Mutating a minibinder against D,D-heptose 1,7-bisphosphate phosphatase

The binder covered a patch of helices, strands and loops on D,D-heptose 1,7-bisphosphate phosphatase from Bacteroidota, where leucines, a valine and a tyrosine lay among charged side chains. All structures and outcomes here were computed, not measured.

Target: MAKHPAVFLDRDGTLIDDVGYIKHSSEVSFYSFTFEALSLLLEHFLLFIITNQSGIAKGITTEKEVSEVNKHIIKKLKEQDIVISDTFCCPHNTEDNCECKKPRTYFIDKANLLYNIDLSRSFIIGDHPSDIQCGLNAGITPIYLLTGHGKKHQNEINKETVICSNLLEASKHIILKNNQI

Starting 92-residue binder: MKLLKKFLSKKSPRQLQQLLARLRAYLEDADDEELEEIYQFYEMILEKMNIKQIKSALERAKIFIEHRPELKEKEEEVIKIIEKVLEKKEKQ

Predicted structure:
Amino acid sequence: MAKHPAVFLDRDGTLIDDVGYIKHSSEVSFYSFTFEALSLLLEHFLLFIITNQSGIAKGITTEKEVSEVNKHIIKKLKEQDIVISDTFCCPHNTEDNCECKKPRTYFIDKANLLYNIDLSRSFIIGDHPSDIQCGLNAGITPIYLLTGHGKKHQNEINKETVICSNLLEASKHIILKNNQI
Amino acid sequence: MKLLKKFLSKKSPRQLQQLLARLRAYLEDADDEELEEIYQFYEMILEKMNIKQIKSALERAKIFIEHRPELKEKEEEVIKIIEKVLEKKEKQ
Repeated sequence: MAKHPAVFLDRDGTLIDDVGYIKHSSEVSFYSFTFEALSLLLEHFLLFIITNQSGIAKGITTEKEVSEVNKHIIKKLKEQDIVISDTFCCPHNTEDNCECKKPRTYFIDKANLLYNIDLSRSFIIGDHPSDIQCGLNAGITPIYLLTGHGKKHQNEINKETVICSNLLEASKHIILKNNQI
Repeated sequence: MKLLKKFLSKKSPRQLQQLLARLRAYLEDADDEELEEIYQFYEMILEKMNIKQIKSALERAKIFIEHRPELKEKEEEVIKIIEKVLEKKEKQ
């Protein structure tokens, strides 16, 4: 019965600048607020990355290139004493009709199976409508960010969704809400 | 060792599970000395858990190998530790 809450994080536009189909670790640029935001969340939550990487299906990037970029990100976070419990990557296009591409909940369900997650006290954070819908589909609270592509798609987000300008504001919101529960 | 046991004695069941999940994240890049420290800490955390929690951890560890087959050898060692602690507690 010892379930624990989690925060599911998008990669591009949430943790790092969204510069398109990143192939190399040298293209990774963390936002100035990323480390502080994740440090706050880590005090109370398991942290996971869930990322759609359709560049693999499109032949623009490879699974190996994406894996090496993700490993670099995890290593840099560990250097700041920030632990990501696991990383989940969907390599598909929408046309592949896969089970794992957000807004489908396969990776949230898998994380729950592997780590025994308290979904009712968990959050998903991202800069795209698919992140929000993924949260709604999985029964976890979504938070929408205005970084990355967030401003571009803001009109697609329902009025009940919490909108934050960046990950640090989202983290502070989560911590305040967690203290009330 | 005594200080670490005192630290763990203050943790709730949820906090103990969170510690296990965080330790798993260190397996991939750990060298042999770090692995030994991780395995010792795993055992100490598991000793504070009840049988139901330990059985649940065992099932998740087996599923984890399918999720991350590149970590199979390291996770098999984790499974051995879980089974050892479970056997000890079932004999009490």

Each round was compared with the incumbent, the best design so far. Mutated residues are always the binder's, and the partners they touch are the target's.

Round 1 made Ala21→Leu in helix 1 and Arg60→Asn in helix 3. Ala21 had touched the target's Leu46 and Tyr115, while Arg60 lay along Leu113 through Asn116. Introducing the pair raised predicted binding greatly, and both were kept. Leu21 met His4 and Tyr115, and Asn60 hydrogen-bonded to the backbone of Leu113 and Leu114. The binder's Gln17 and Arg24 also gained bonds to target backbone. Fuller packing and a short amide suited to exposed backbone may both have contributed.

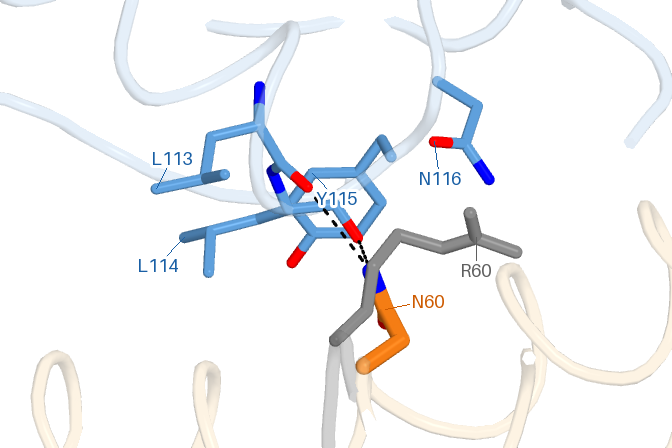
Arg60→Asn beside target Leu113 through Asn116, with the old side chain gray, the new one orange and target residues blue. In every panel, a dashed line is a polar contact in that particular model; the text goes by what most predictions agree on, which may be fewer bonds.

Round 2 brought Leu3→Phe in the N-terminal loop and Arg22→Met in helix 1. Leu3 had no lasting partner, while Arg22 bonded to the backbone of Leu42 and Phe45 and rested on Leu46. The pair hurt predicted binding. Phe3 found no regular contact, and Met22 kept only Leu46. Methionine's side chain cannot donate hydrogen bonds, which probably explained the loss.

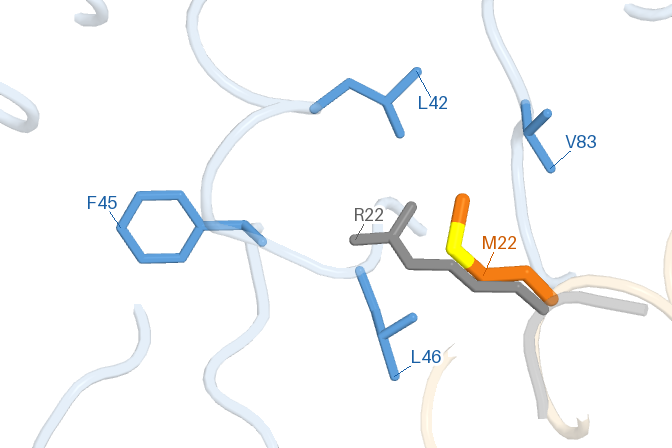
Arg22→Met near target Leu42, Phe45, Leu46 and Val83.

Round 3 put Gln17→Val, Arg24→Ile and Ala25→Leu into helix 1. Gln17 and Arg24 had bonded to the backbone of Ala2 and Leu114, respectively, and Ala25's own backbone to Lys78. Once these were in, computed affinity was far lower. The binder could not be placed reliably, so lost hydrogen bonds and crowding were only guesses at the cause.

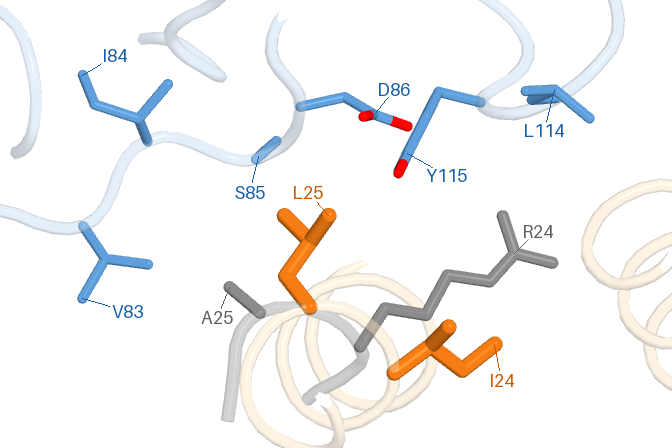
Ala25→Leu and Arg24→Ile laid onto the incumbent's pose, near target Val83 through Asp86, Leu114 and Tyr115.

Round 4 paired Arg14→Asn, also in helix 1, with Arg22→Met. Arg14 had touched Ala2 and bonded to Lys3's backbone, while Arg22 held Leu42 and Phase45's stretch of backbone. The variant lost predicted affinity. Asn14 still met Ala2 and Met22 leaned on Leu42, but both arginines' hydrogen bonds were gone, a plausible cause.

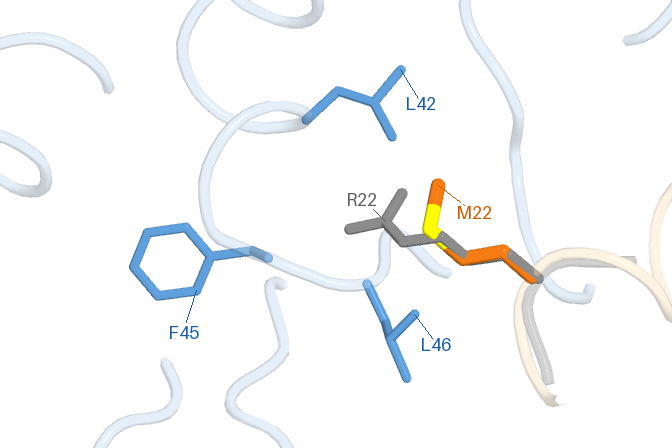
Arg22→Met with target Leu42, Phe45 and Leu46.

Round 5 tried Gln17→Thr and Tyr26→Leu in helix 1. Gln17 had bonded to Ala2's backbone, and Tyr26 sat against Val83. Incorporating both sharply reduced modelled affinity. Thr17 touched His4 instead, Leu26 stayed on Val83, and the binder's Ala25 lost its bond to Lys78. The smaller side chains may have seated the helix less well.

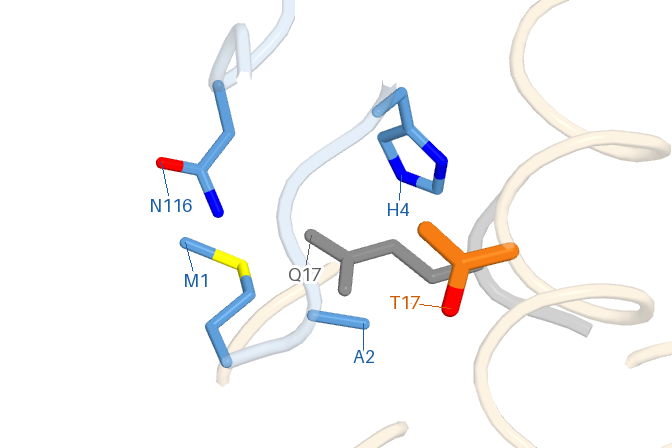
Gln17→Thr near target Met1, Ala2, His4 and Asn116.

Round 6 combined Gln18→Thr in helix 1 with Gln53→Asn and His67→Trp in helix 3. Gln18 had grazed His4 and Leu46, Gln53 had no regular partner, and His67 touched Lys110 and Leu114. With these mutations, the modelled complex weakened. Thr18 bonded to His4, and Trp67 bonded to Asp86 and reached Phe88 and Phe107. However, the binder's Arg24 let go of Leu114 and Tyr115, and its Arg22 left Leu46, perhaps outweighing the gains.

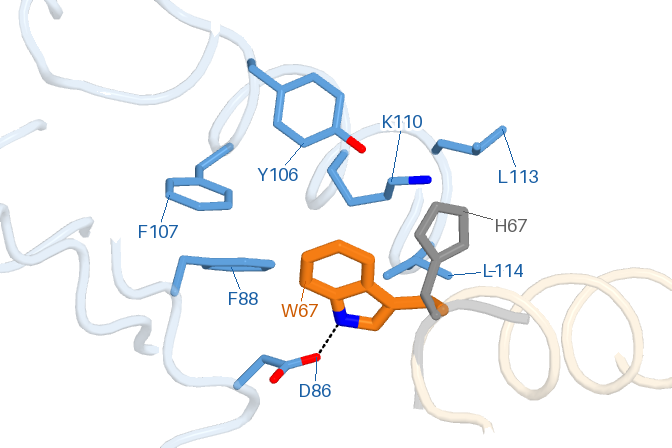
His67→Trp among target Asp86, Phe88, Phe107, Lys110 and Leu114.

Round 7 made Phe7→Lys and Arg68→Lys in loops and Lys74→Gln in helix 4. Only Arg68 had a consistent contact, a salt bridge with Asp86. Introducing the three raised predicted binding, giving a new incumbent. Lys68 kept the bridge and the binder's Leu3 picked up Asp81, but the contacts did not clearly explain the gain.

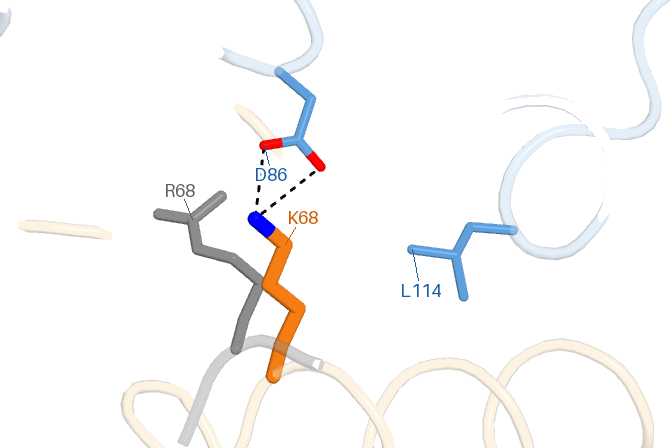
Arg68→Lys beside target Asp86 and Leu114.

Round 8 brought Arg14→Met, Gln17→Arg, Arg22→Lys and, in helix 3, Ile63→Asn. Both arginines had bonded to target backbone, Gln17 now only brushed Ala2 and His4, and Ile63 rested on Leu113. The set badly hurt predicted binding. Met14 and Arg17 made glancing contacts, Lys22 bonded to Leu42 but not Phe45, and Asn63 bonded to Leu113's backbone. The binder's Arg24 also disengaged, so lost arginine contacts were a likely cause.

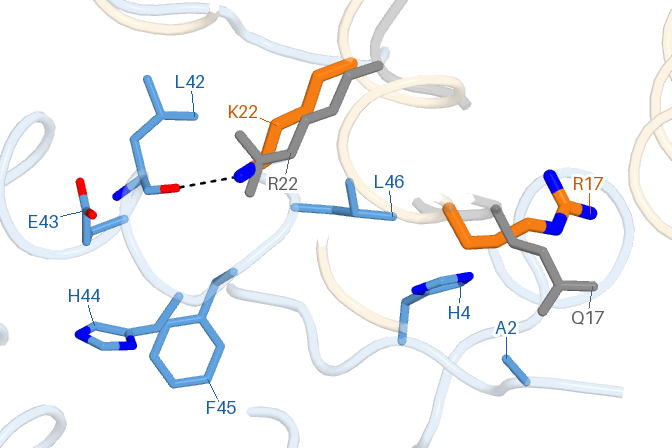
Arg22→Lys and Gln17→Arg near target Ala2, His4 and Leu42 through Leu46.

Round 9 tried Arg24→Glu and Lys68→Arg. Arg24 had bonded to Leu114's backbone and lain against Tyr115, while Lys68 paired with Asp86. Once both were in, computed affinity was much lower. Neither new residue held a contact, and the binder's Asn60 lost its bond to Leu114. Glutamate cannot donate a hydrogen bond to a backbone carbonyl, which made it the likelier culprit.

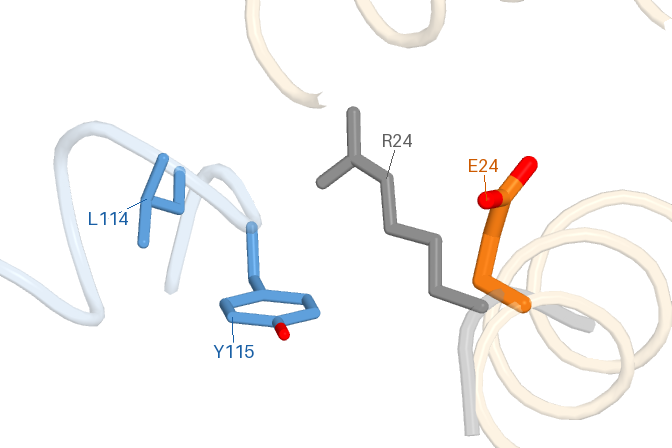
Arg24→Glu beside target Leu114 and Tyr115.

Round 10 combined Leu21→Met, Arg22→Ile and Asn60→Asp. Leu21 had touched His4 and Tyr115, Arg22 held the backbone of Leu42 and Phe45, and Asn60 held that of Leu114. The variant lost a great deal of predicted affinity. The binder shifted, with Met21 on Leu46 and Tyr115, Ile22 on Leu42, Leu46 and Val83, and Asp60 merely skimming His4. Hydrophobic packing apparently could not replace the hydrogen bonds.

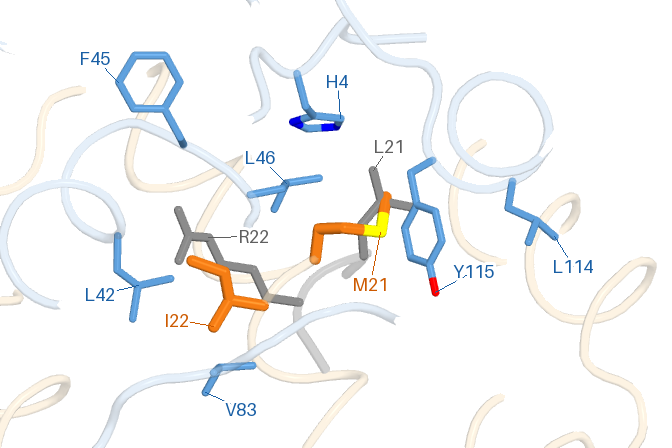
Arg22→Ile and Leu21→Met near target His4, Leu42, Leu46, Val83 and Tyr115.

Round 11 made Leu3→Phe, Ile45→Val in helix 2, and Ser56→Glu and Ala57→Met in helix 3. Leu3 had touched Asp81 and Ser56 the target's Met1, while the others had no fixed partner. Incorporating all four boosted predicted affinity, and they were carried forward. Phe3 settled on Leu42 and Glu43, and its backbone, with that of the binder's Lys2, bonded to Asp81. Glu56 bonded to the backbone of the target's Met1, and Met57 packed against that residue. Either patch could have supplied the gain.

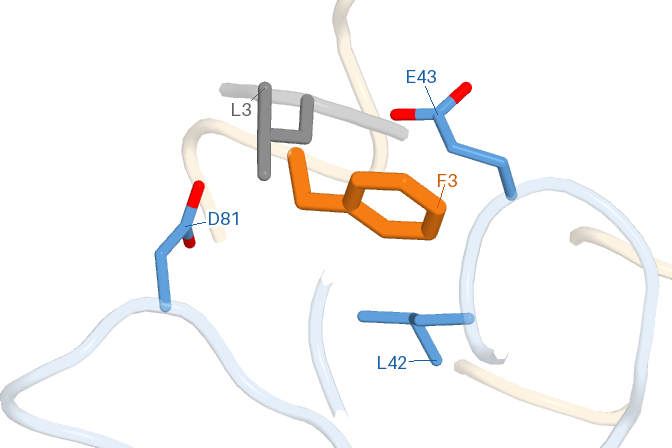
Leu3→Phe with target Leu42, Glu43 and Asp81.

Round 12 tried Gln18→Glu, Ala25→Trp and Tyr26→Val. Gln18 had rested on His4 and Leu46, Ala25's backbone bonded to Lys78, and Tyr26 covered Lys78 and Val83. Owing to these mutations, the modelled complex weakened greatly. Trp25 spread over Ile74 and Ile84 through Thr87 without the Lys78 bond, Glu18 kept only Leu46, and Val26 only Val83. The binder's N-terminal loop lost its Asp81 bonds, perhaps because the bulky indole altered the fit.

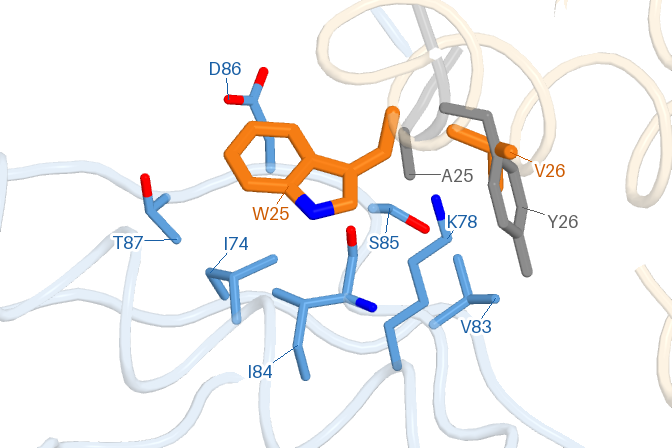
Ala25→Trp and Tyr26→Val near target Ile74, Lys78 and Val83 through Thr87.

Round 13 made Arg14→Leu, Arg24→Gly and Asn60→Asp, replacing residues bonded to the backbone of Lys3, Leu114 and Leu114 again. Introducing them lowered predicted binding steeply. Leu14 touched His4, Gly24 had no lasting contact, and Asp60 bonded to Asn116 instead. Removing the hydrogen-bond donors probably cost more than the new contacts returned.

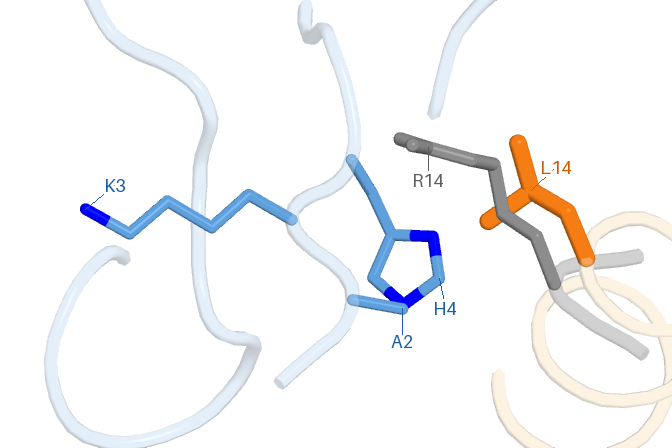
Arg14→Leu beside target Ala2, Lys3 and His4.

Round 14 brought Ala25→Leu and His67→Gln. Ala25's backbone had bonded to Lys78, and His67 lay on Leu113 and Leu114. The pair severely hurt predicted binding. Gln67 kept those partners, while Leu25 touched Ile74, Lys78 and Val83 but lost the bond, and the binder's Phe3 left Leu42 and Glu43. Bulk at position 25 may have prevented a close approach.

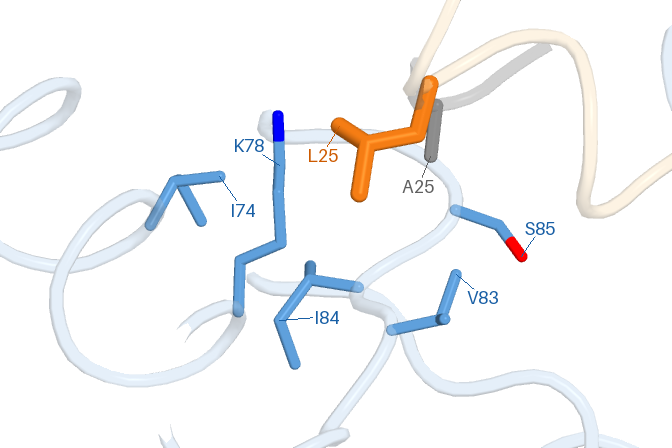
Ala25→Leu near target Ile74, Lys78 and Val83.

Round 15 combined Arg22→Lys with Glu56→Lys, Ile63→His and Phe64→Val in helix 3. Arg22 and Glu56 had bonded to target backbone, while Ile63 and Phe64 covered Leu113 and Leu114. Once these were in, computed affinity was far lower. Lys22 missed Phe45, Lys56 touched the target's Met1 without bonding, His63 came away, and Val64 hardly reached Leu114. Polar and packing losses probably added up.

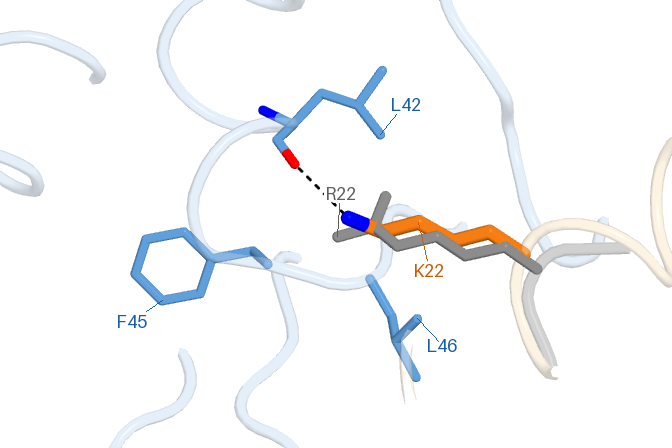
Arg22→Lys beside target Leu42, Phe45 and Leu46.

The best design came from round 11 and was predicted to bind far better than the start. It carried Leu3→Phe, Phe7→Lys, Ala21→Leu, Ile45→Val, Ser56→Glu, Ala57→Met, Arg60→Asn, Arg68→Lys and Lys74→Gln.

Final binder: MKFLKKKLSKKSPRQLQQLLLRLRAYLEDADDEELEEIYQFYEMVLEKMNIKQIKEMLENAKIFIEHKPELKEQEEEVIKIIEKVLEKKEKQ

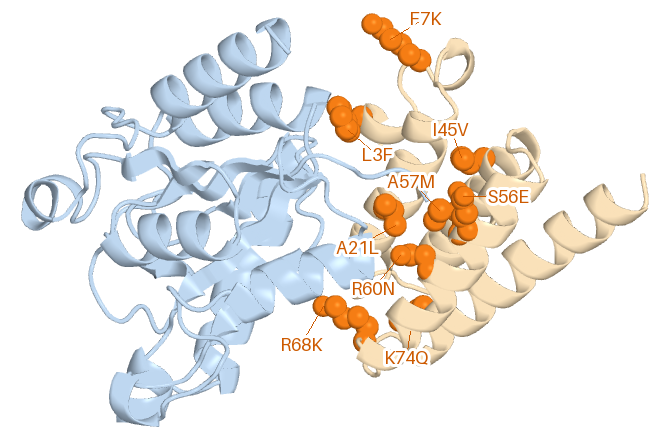
The final complex, with the target pale blue, the binder pale orange and side chains that differ from the start as orange spheres.

Mutations always came in groups, so each position's preference is an inference. The predictions favored hydrogen-bond donors facing exposed target backbone: binder Arg14 at Lys3, Arg22 at Leu42 and Phe45, and Arg24 and Asn60 at Leu114. Around these they favored hydrophobic or aromatic packing, with binder Phe3 on Leu42, Leu21 on His4 and Tyr115, Tyr26 on Lys78 and Val83, and Ile63 and Phe64 on Leu113 and Leu114. Binder Glu56 and Met57 suited the target's Met1, and binder Lys68 suited Asp86. They disfavored designs that replaced the helix 1 arginines (even with lysine at 22), put acids at binder positions 24 or 60, or enlarged the binder's Ala25.